The binder, an antibody Fv, covered a surface formed by two helical stretches and the loops that follow them on the DUF6455 domain-containing protein of Stappia albiluteola.

Target sequence: MDRMSEKASLMGRMITTVGAIDHIPTSQSGDGQLRRAATRCMGCGKPGECAEWLEEHQAGADHAPGFCPNGALFDEWKTAG

Starting design: VH: QVQLLESGAELARPGASVKLSCKASGYIFTLYYMQWVRQRPGQGLEWIGAIDTYSGRTRYSQKFKGKATLTADTSSSTASMQLSSLASEDSAVYYCARLQYRHDYWGQGTSVTVSS VL: DIQMTQSPSSLSASLGGKVTITCKANQDISNKLAWYQHKPGKGPRLLIYYASRLQSGISSRFSGSGSGRDYSFSISNLEPEDAATYYCLQLLKLPYTFGGGTKLEIK

Here is the predicted structure of the unmutated complex.
Amino acid sequence: MDRMSEKASLMGRMITTVGAIDHIPTSQSGDGQLRRAATRCMGCGKPGECAEWLEEHQAGADHAPGFCPNGALFDEWKTAG
Amino acid sequence: QVQLLESGAELARPGASVKLSCKASGYIFTLYYMQWVRQRPGQGLEWIGAIDTYSGRTRYSQKFKGKATLTADTSSSTASMQLSSLASEDSAVYYCARLQYRHDYWGQGTSVTVSS
Amino acid sequence: DIQMTQSPSSLSASLGGKVTITCKANQDISNKLAWYQHKPGKGPRLLIYYASRLQSGISSRFSGSGSGRDYSFSISNLEPEDAATYYCLQLLKLPYTFGGGTKLEIK
Repeated sequence: MDRMSEKASLMGRMITTVGAIDHIPTSQSGDGQLRRAATRCMGCGKPGECAEWLEEHQAGADHAPGFCPNGALFDEWKTAG
Repeated sequence: QVQLLESGAELARPGASVKLSCKASGYIFTLYYMQWVRQRPGQGLEWIGAIDTYSGRTRYSQKFKGKATLTADTSSSTASMQLSSLASEDSAVYYCARLQYRHDYWGQGTSVTVSS
Repeated sequence: DIQMTQSPSSLSASLGGKVTITCKANQDISNKLAWYQHKPGKGPRLLIYYASRLQSGISSRFSGSGSGRDYSFSISNLEPEDAATYYCLQLLKLPYTFGGGTKLEIK
């Protein structure tokens, strides 16, 4: 599996795990935020730590781990929407 | 709507193996772990293990290592559990579940009966 | 592994009454605890998650509280449909572990 597919999958699983999946904005602004979030994941050097964290939080979490570059964005989605 | 549909009841002899399936629908299969839980007659619920449906990586309760083998088929959105070397103590109802805080869904259960 | 001690193992109560069930963990589980109702022939049903949060579609007669190692679950204004077995489940660490269950009978 290539690294682009891996990181896209990790991002999707992180969004679901932190309970943000139903809060992604549907506006043009939301599309831009999602593209920027994907860019942050593509530049993230910690896919192994991300996968480990997801395994340990299979039942969900209120917040992404501190190393996640999108943690603040996911929190904003959950409070705005 | 999310559904987890489990395979039908199994009757097996001691020493045999059975494979239970759990077909998921209504959500993106690879975004969630699939959990397996059992209940023996007159007993409480026991967590068996979980599978990362994207990577196939598994974790098991120590009691079920060597007994249960979890797999996932992303093309059919189906998680499976094989139970090997069946004995009477393996007779139980087996559930698949997607456990994620309030996003909690369970199959209807599959009865496995091992008769000597 | 985290051990969950649930009590009582069974109880009987009258319609309109209130019952309380407890779970104690052998270590701090940081409110990562759920309460389930289980009836024969059906999958378990989630009632309470994160120790105290009521699941969508579940009656407010059900409640949960506690922190650290000690957690409680209550049903008020008991109805006949509340006859079931109730379980806590810790979701802090793999392997996830259930309490032993409490069978509730309604007189």

Residues are numbered sequentially along each chain. On the target, one helical stretch presented S9, G12, R13 and T16, and the other presented L54, E55 and E56 before leading into a loop from H57 to D62. All structures and binding outcomes here were predicted, and none was measured. Each trial edited the running best, initially the starting design, and edits were carried forward only where stated.

## Trial 1

Heavy-chain Y33M+A50S was combined with light-chain Y96P. Y33 had packed against target L54, E55 and Q58 and hydrogen-bonded to the E55 backbone, while the other two only grazed the target. Predicted affinity was lower. M33 kept only the packing on E55, P96 had no steady contact, and the pose shifted. Losing two aromatic rings may have loosened the fit.

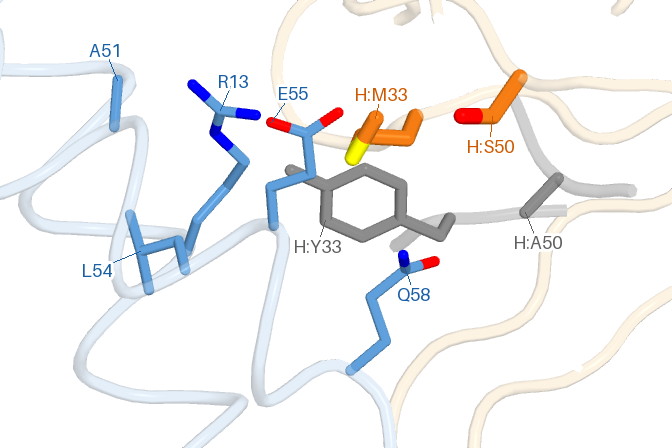
Heavy-chain Y33M+A50S near target L54, E55 and Q58, with old side chains gray, new ones orange and target residues blue. The close-ups each come from a single predicted structure, whose polar contacts are dashed; the text counts only contacts that most of the models share.

## Trial 2

Heavy-chain R59E+Y101R replaced an arginine salt-bridged to target E55 and E56 and a tyrosine lying along target A59, G60 and A61. The result was a large predicted loss. The binder could not be placed reliably. An acid facing two glutamates plausibly caused repulsion, although the edits were not separated.

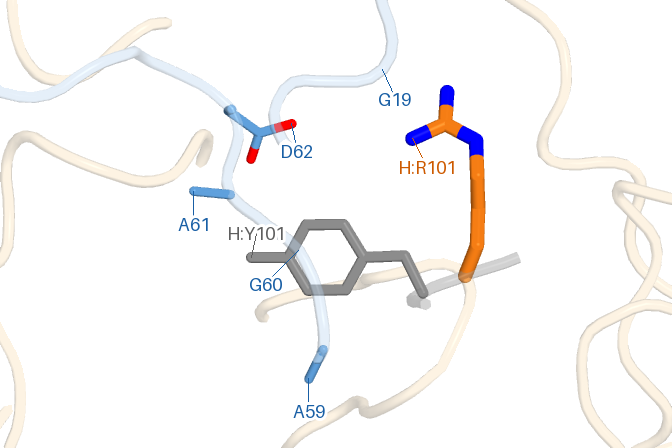
Heavy-chain Y101R near target G19 and A59 to D62.

## Trial 3

Heavy-chain L31I+L99F changed a leucine resting on target G12 and T16 and another that brushed target Q58 and A59. Predicted affinity was about unchanged. I31 packed against target G12 and R13, while F99 stayed marginal. A new salt bridge from heavy-chain R102 to target D22 may have offset lost hydrogen bonds to target T16.

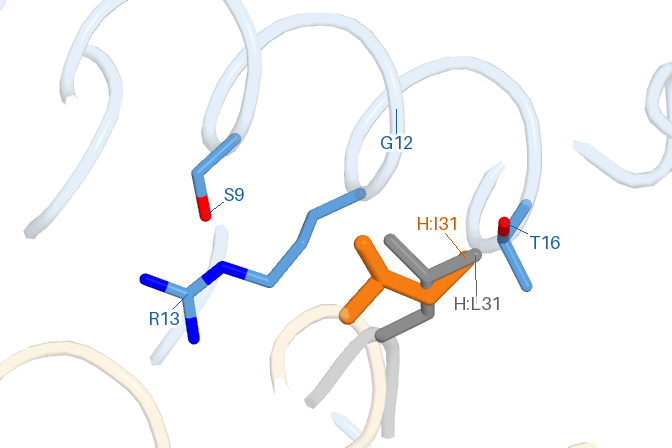
Heavy-chain L31I near target G12, R13 and T16.

## Trial 4

Heavy-chain L31R+Y33H altered contacts with both target helices, at G12 and T16 and at L54 and E55. The variant fell far behind in the prediction. No dependable pose emerged, so the cause was uncertain, though both edits put more polar groups at packing positions.

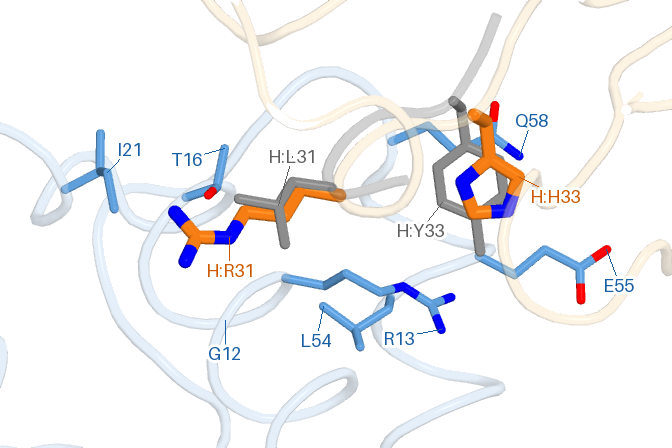
Heavy-chain L31R+Y33H near target G12, T16, L54 and E55.

## Trial 5

Heavy-chain Y54F came with light-chain L94F. The tyrosine had touched target M1, S9 and R13, and the leucine target Q58. This pair underperformed in silico. F54 lay against target S5, E6 and S9, and F94 against E55 and Q58. Heavy-chain Q35 lost its hydrogen bond to target Q58, and heavy-chain Y33 left target L54, perhaps because extra bulk disturbed that area.

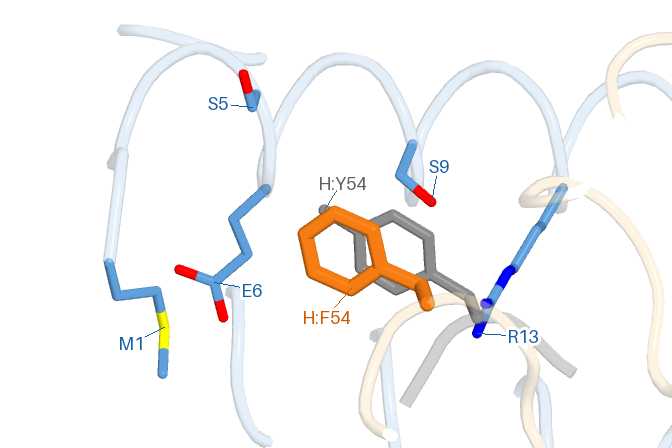
Heavy-chain Y54F near target S5, E6, S9 and R13.

## Trial 6

Heavy-chain R57M+Y101L replaced an arginine paired with target E55 and the tyrosine spanning target A59 to A61. A predicted loss followed. M57 made no lasting contact, and L101 held only A59, through packing and a backbone hydrogen bond. Both the missing charge pair and the reduced loop coverage could have contributed.

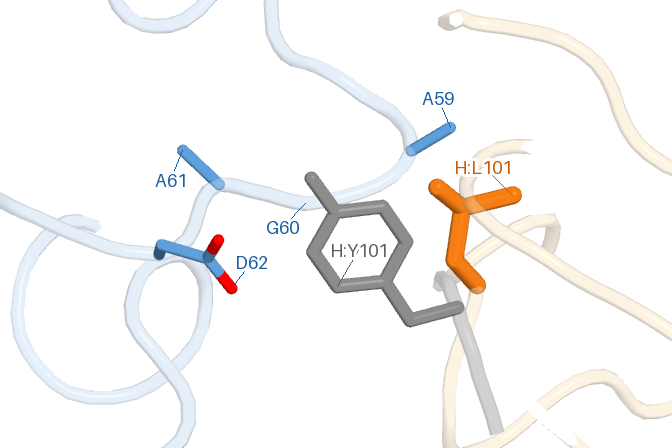
Heavy-chain Y101L near target A59 to D62.

## Trial 7

In heavy-chain T30I+Y33H+T53L, the tyrosine had contacted target L54, E55 and Q58, whereas T30 only grazed target R13 and T53 had no steady partner. Predicted affinity was far lower. The complex could not be modelled confidently. Y33H, shared with trial 4, was a reasonable suspect but was not tested alone.

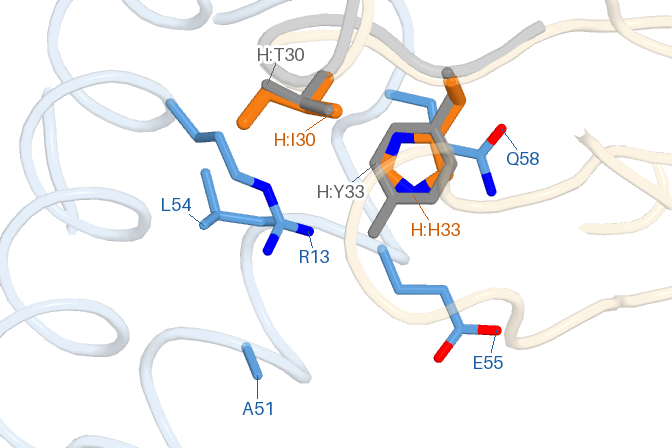
Heavy-chain T30I+Y33H near target R13, L54, E55 and Q58.

## Trial 8

Heavy-chain Q35E was paired with light-chain Y50Q. Q35 had hydrogen-bonded to target Q58, and Y50 had lightly touched target D62. The design came out behind in the prediction. E35 barely reached Q58, and Q50 only skimmed target A59 and G60. Glutamate lacks glutamine's hydrogen-bond donor, which may explain the lost bond.

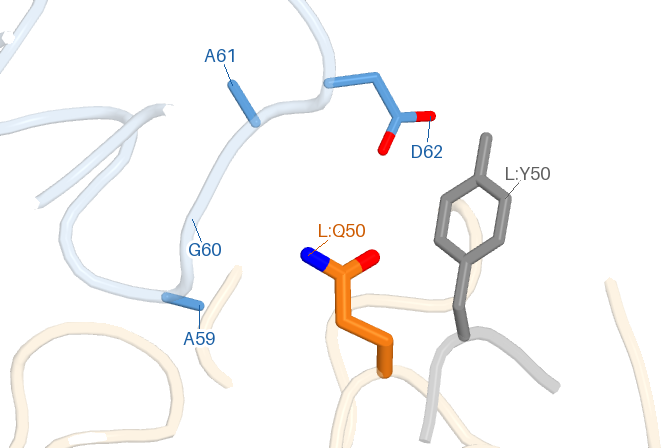
Light-chain Y50Q near target A59 to D62.

## Trial 9

Light-chain L91V shortened a side chain packed against target A59. It outperformed the running best in silico and was carried forward. Valine kept the A59 contact, and heavy-chain H103 gained a hydrogen bond to target D22. The smaller residue may have let neighbouring loops settle, though the local contacts did not explain the gain.

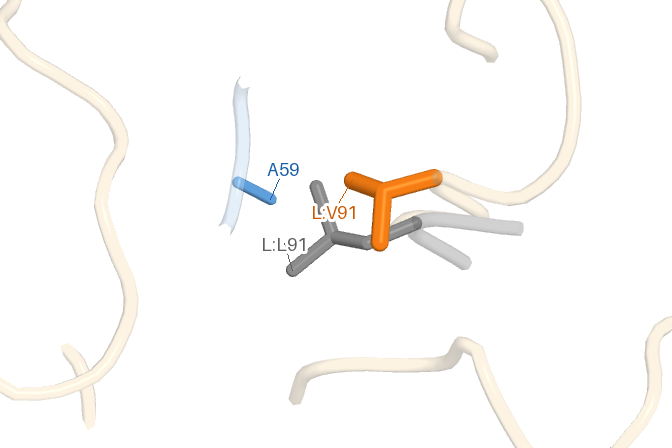
Light-chain L91V beside target A59.

## Trial 10

Heavy-chain Y33H+H103K was joined by light-chain L94M. Y33 had by now added a hydrogen bond to target R13, H103 bonded to target D22, and L94 grazed target E55 and Q58. The predicted loss was large. With no trustworthy pose, new contacts could not be read, but suspicion again fell on histidine as a substitute for the longer tyrosine.

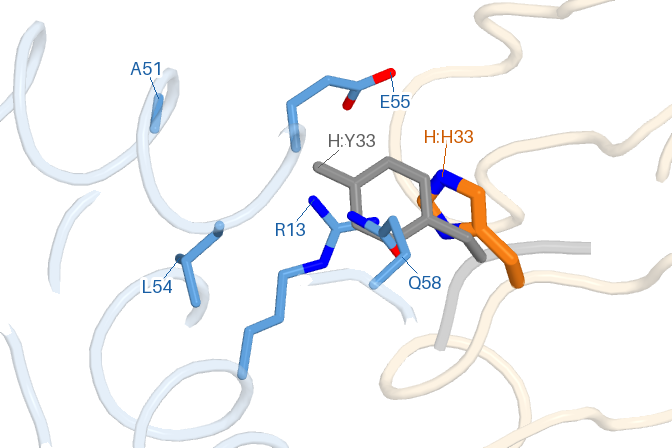
Heavy-chain Y33H near target R13, L54, E55 and Q58.

## Trial 11

Heavy-chain Y33W alone replaced the tyrosine touching target R13, L54, E55 and Q58. Predicted affinity dropped. Tryptophan still packed against E55 and Q58 but lost L54 and the hydrogen bonds to R13 and the E55 backbone. This suggested that the site favored tyrosine's shape and hydroxyl over aromatic bulk alone.

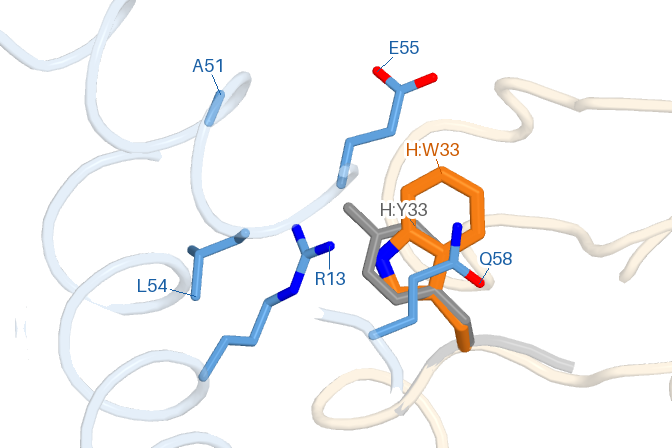
Heavy-chain Y33W near target R13, L54, E55 and Q58.

## Trial 12

Heavy-chain D52W+Q100W replaced an aspartate salt-bridged to target R13 and a glutamine hydrogen-bonded to the target T16 backbone. The variant underperformed greatly in silico. Its placement was unresolved. Two bulky rings may have crowded the interface, and tryptophan could not supply the lost charge.

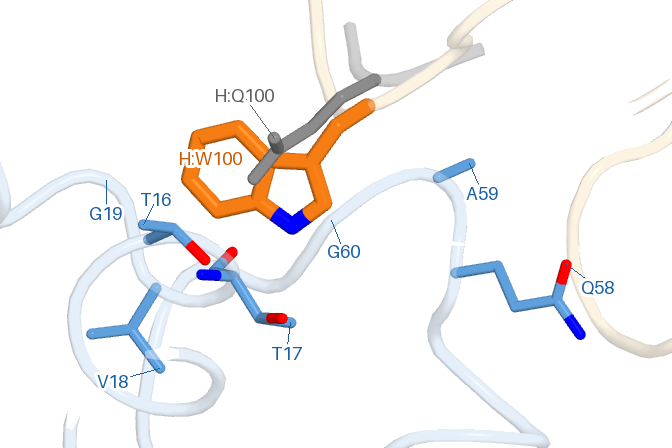
Heavy-chain Q100W, laid onto the earlier design's pose, near target T16, T17 and A59.

## Trial 13

Heavy-chain Y54F+Q100S changed the tyrosine resting on target M1 and S9 and the glutamine bonded to target T16. The prediction was roughly level with the running best. F54 kept that packing and added target E6, S100 made only glancing contacts, and heavy-chain Y101 gained a hydrogen bond to target D62. Neither the Y54 hydroxyl nor the Q100 amide appeared essential.

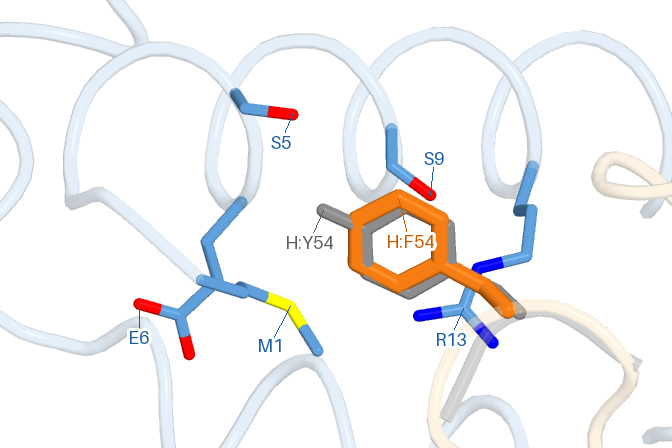
Heavy-chain Y54F near target M1, E6 and S9.

## Trial 14

Heavy-chain R59L accompanied light-chain Y50R+R53A. R59 and R53 had formed salt bridges with target E55 and D62, respectively, and Y50 had bonded to the target G60 backbone. Predicted affinity fell sharply. L59 still packed against E55, A53 lost contact, and R50 took over the D62 bridge. That substitute apparently did not compensate for removing two charge pairs.

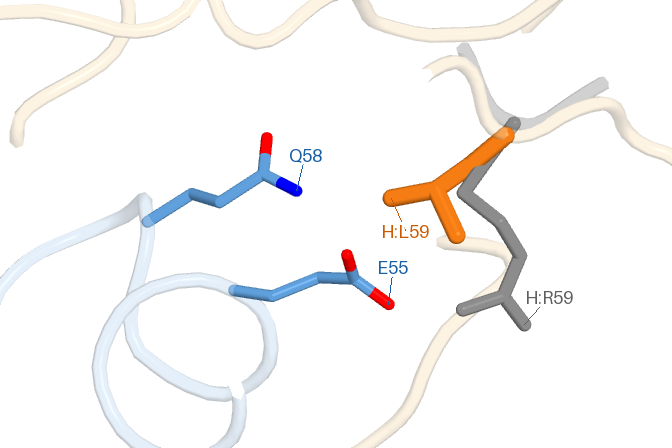
Heavy-chain R59L near target E55 and Q58.

## Trial 15

Heavy-chain Y33Q+R59K changed two residues packed against target E55, one also hydrogen-bonded and the other salt-bridged to it. The design came out far behind in the prediction. No reliable arrangement was found. Because lysine kept the charge, the missing ring seemed the likelier cause, though arginine's shape may also have mattered.

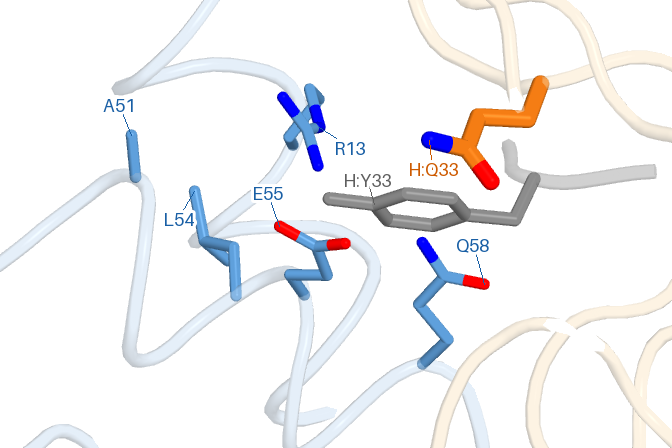
Heavy-chain Y33Q near target R13, L54, E55 and Q58.

## Trial 16

Light-chain Y50F+L92G replaced the tyrosine bonded to the target G60 backbone and a leucine that scarcely reached target E56. Predicted affinity was higher, and both edits were kept. F50 packed against target A61, G92 had no steady contact, and heavy-chain L31 lost its hold on target T16. Nonpolar packing or added loop flexibility may have helped, but the contacts gave no clear explanation.

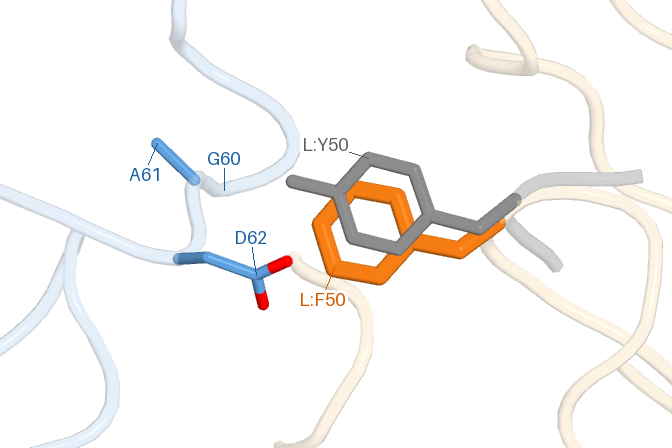
Light-chain Y50F near target G60, A61 and D62.

## Trial 17

Heavy-chain Q100L+Y101R was combined with light-chain Y96W. Q100 had contacted target T16 and A59, Y101 target A59 and G60, and Y96 target Q58. The outcome was a predicted gain, and all three edits were retained.

L100 packed against target T16 and A59, and W96 against Q58 and A59. R101 kept the backbone hydrogen bond with target A59, lay against V18, G19 and G60, bonded to the A61 backbone and formed a salt bridge with D62. Its length and charge probably suited this acid-tipped loop, although no edit was isolated. Its presence here also pointed toward heavy-chain R59E as the problem in trial 2.

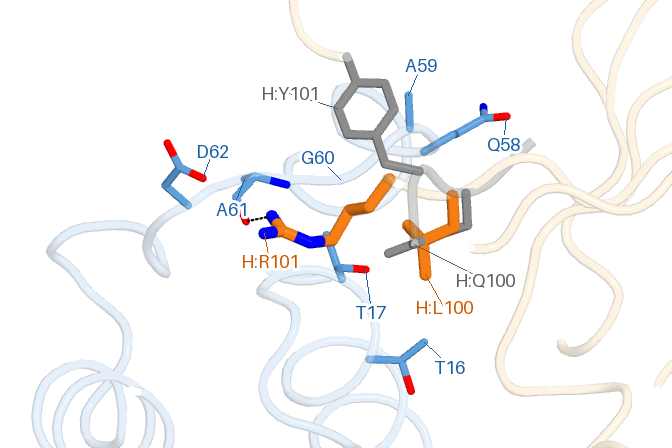
Heavy-chain Q100L+Y101R near target T16, A59, G60, A61 and D62.

## The design and its target

The overall best came from trial 17, with predicted affinity far above that of the start. It carried heavy-chain Q100L+Y101R and light-chain Y50F+L91V+L92G+Y96W.

Final design: VH: QVQLLESGAELARPGASVKLSCKASGYIFTLYYMQWVRQRPGQGLEWIGAIDTYSGRTRYSQKFKGKATLTADTSSSTASMQLSSLASEDSAVYYCARLLRRHDYWGQGTSVTVSS VL: DIQMTQSPSSLSASLGGKVTITCKANQDISNKLAWYQHKPGKGPRLLIYFASRLQSGISSRFSGSGSGRDYSFSISNLEPEDAATYYCLQVGKLPWTFGGGTKLEIK

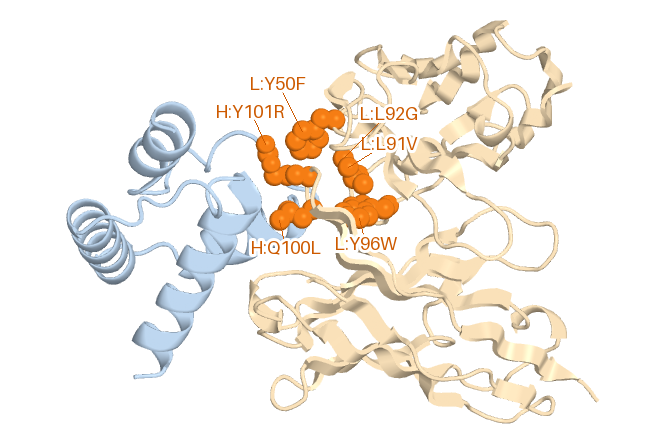
The whole final complex, with the target pale blue, the binder pale orange and side chains that differ from the start as orange spheres.

The predictions favored tyrosine at heavy-chain 33, against target L54, E55 and Q58, with heavy-chain Q35 hydrogen-bonding to that same Q58. They also favored complementary charges: heavy-chain D52 for target R13, heavy-chain R57 and R59 for the target's E55 and E56 patch, and heavy-chain R101 and light-chain R53 for target D62. Along the target loop from Q58 to A61, the preferred designs used hydrophobic packing from heavy-chain L100 and light-chain F50, V91 and W96, though only V91 was tested alone.

Heavy-chain 31 and 54 appeared to tolerate conservative changes. The predictions argued against replacing heavy-chain Y33 and, on the evidence of combined edits, against removing or reversing the paired charges or putting tryptophans at heavy-chain 52 and 100.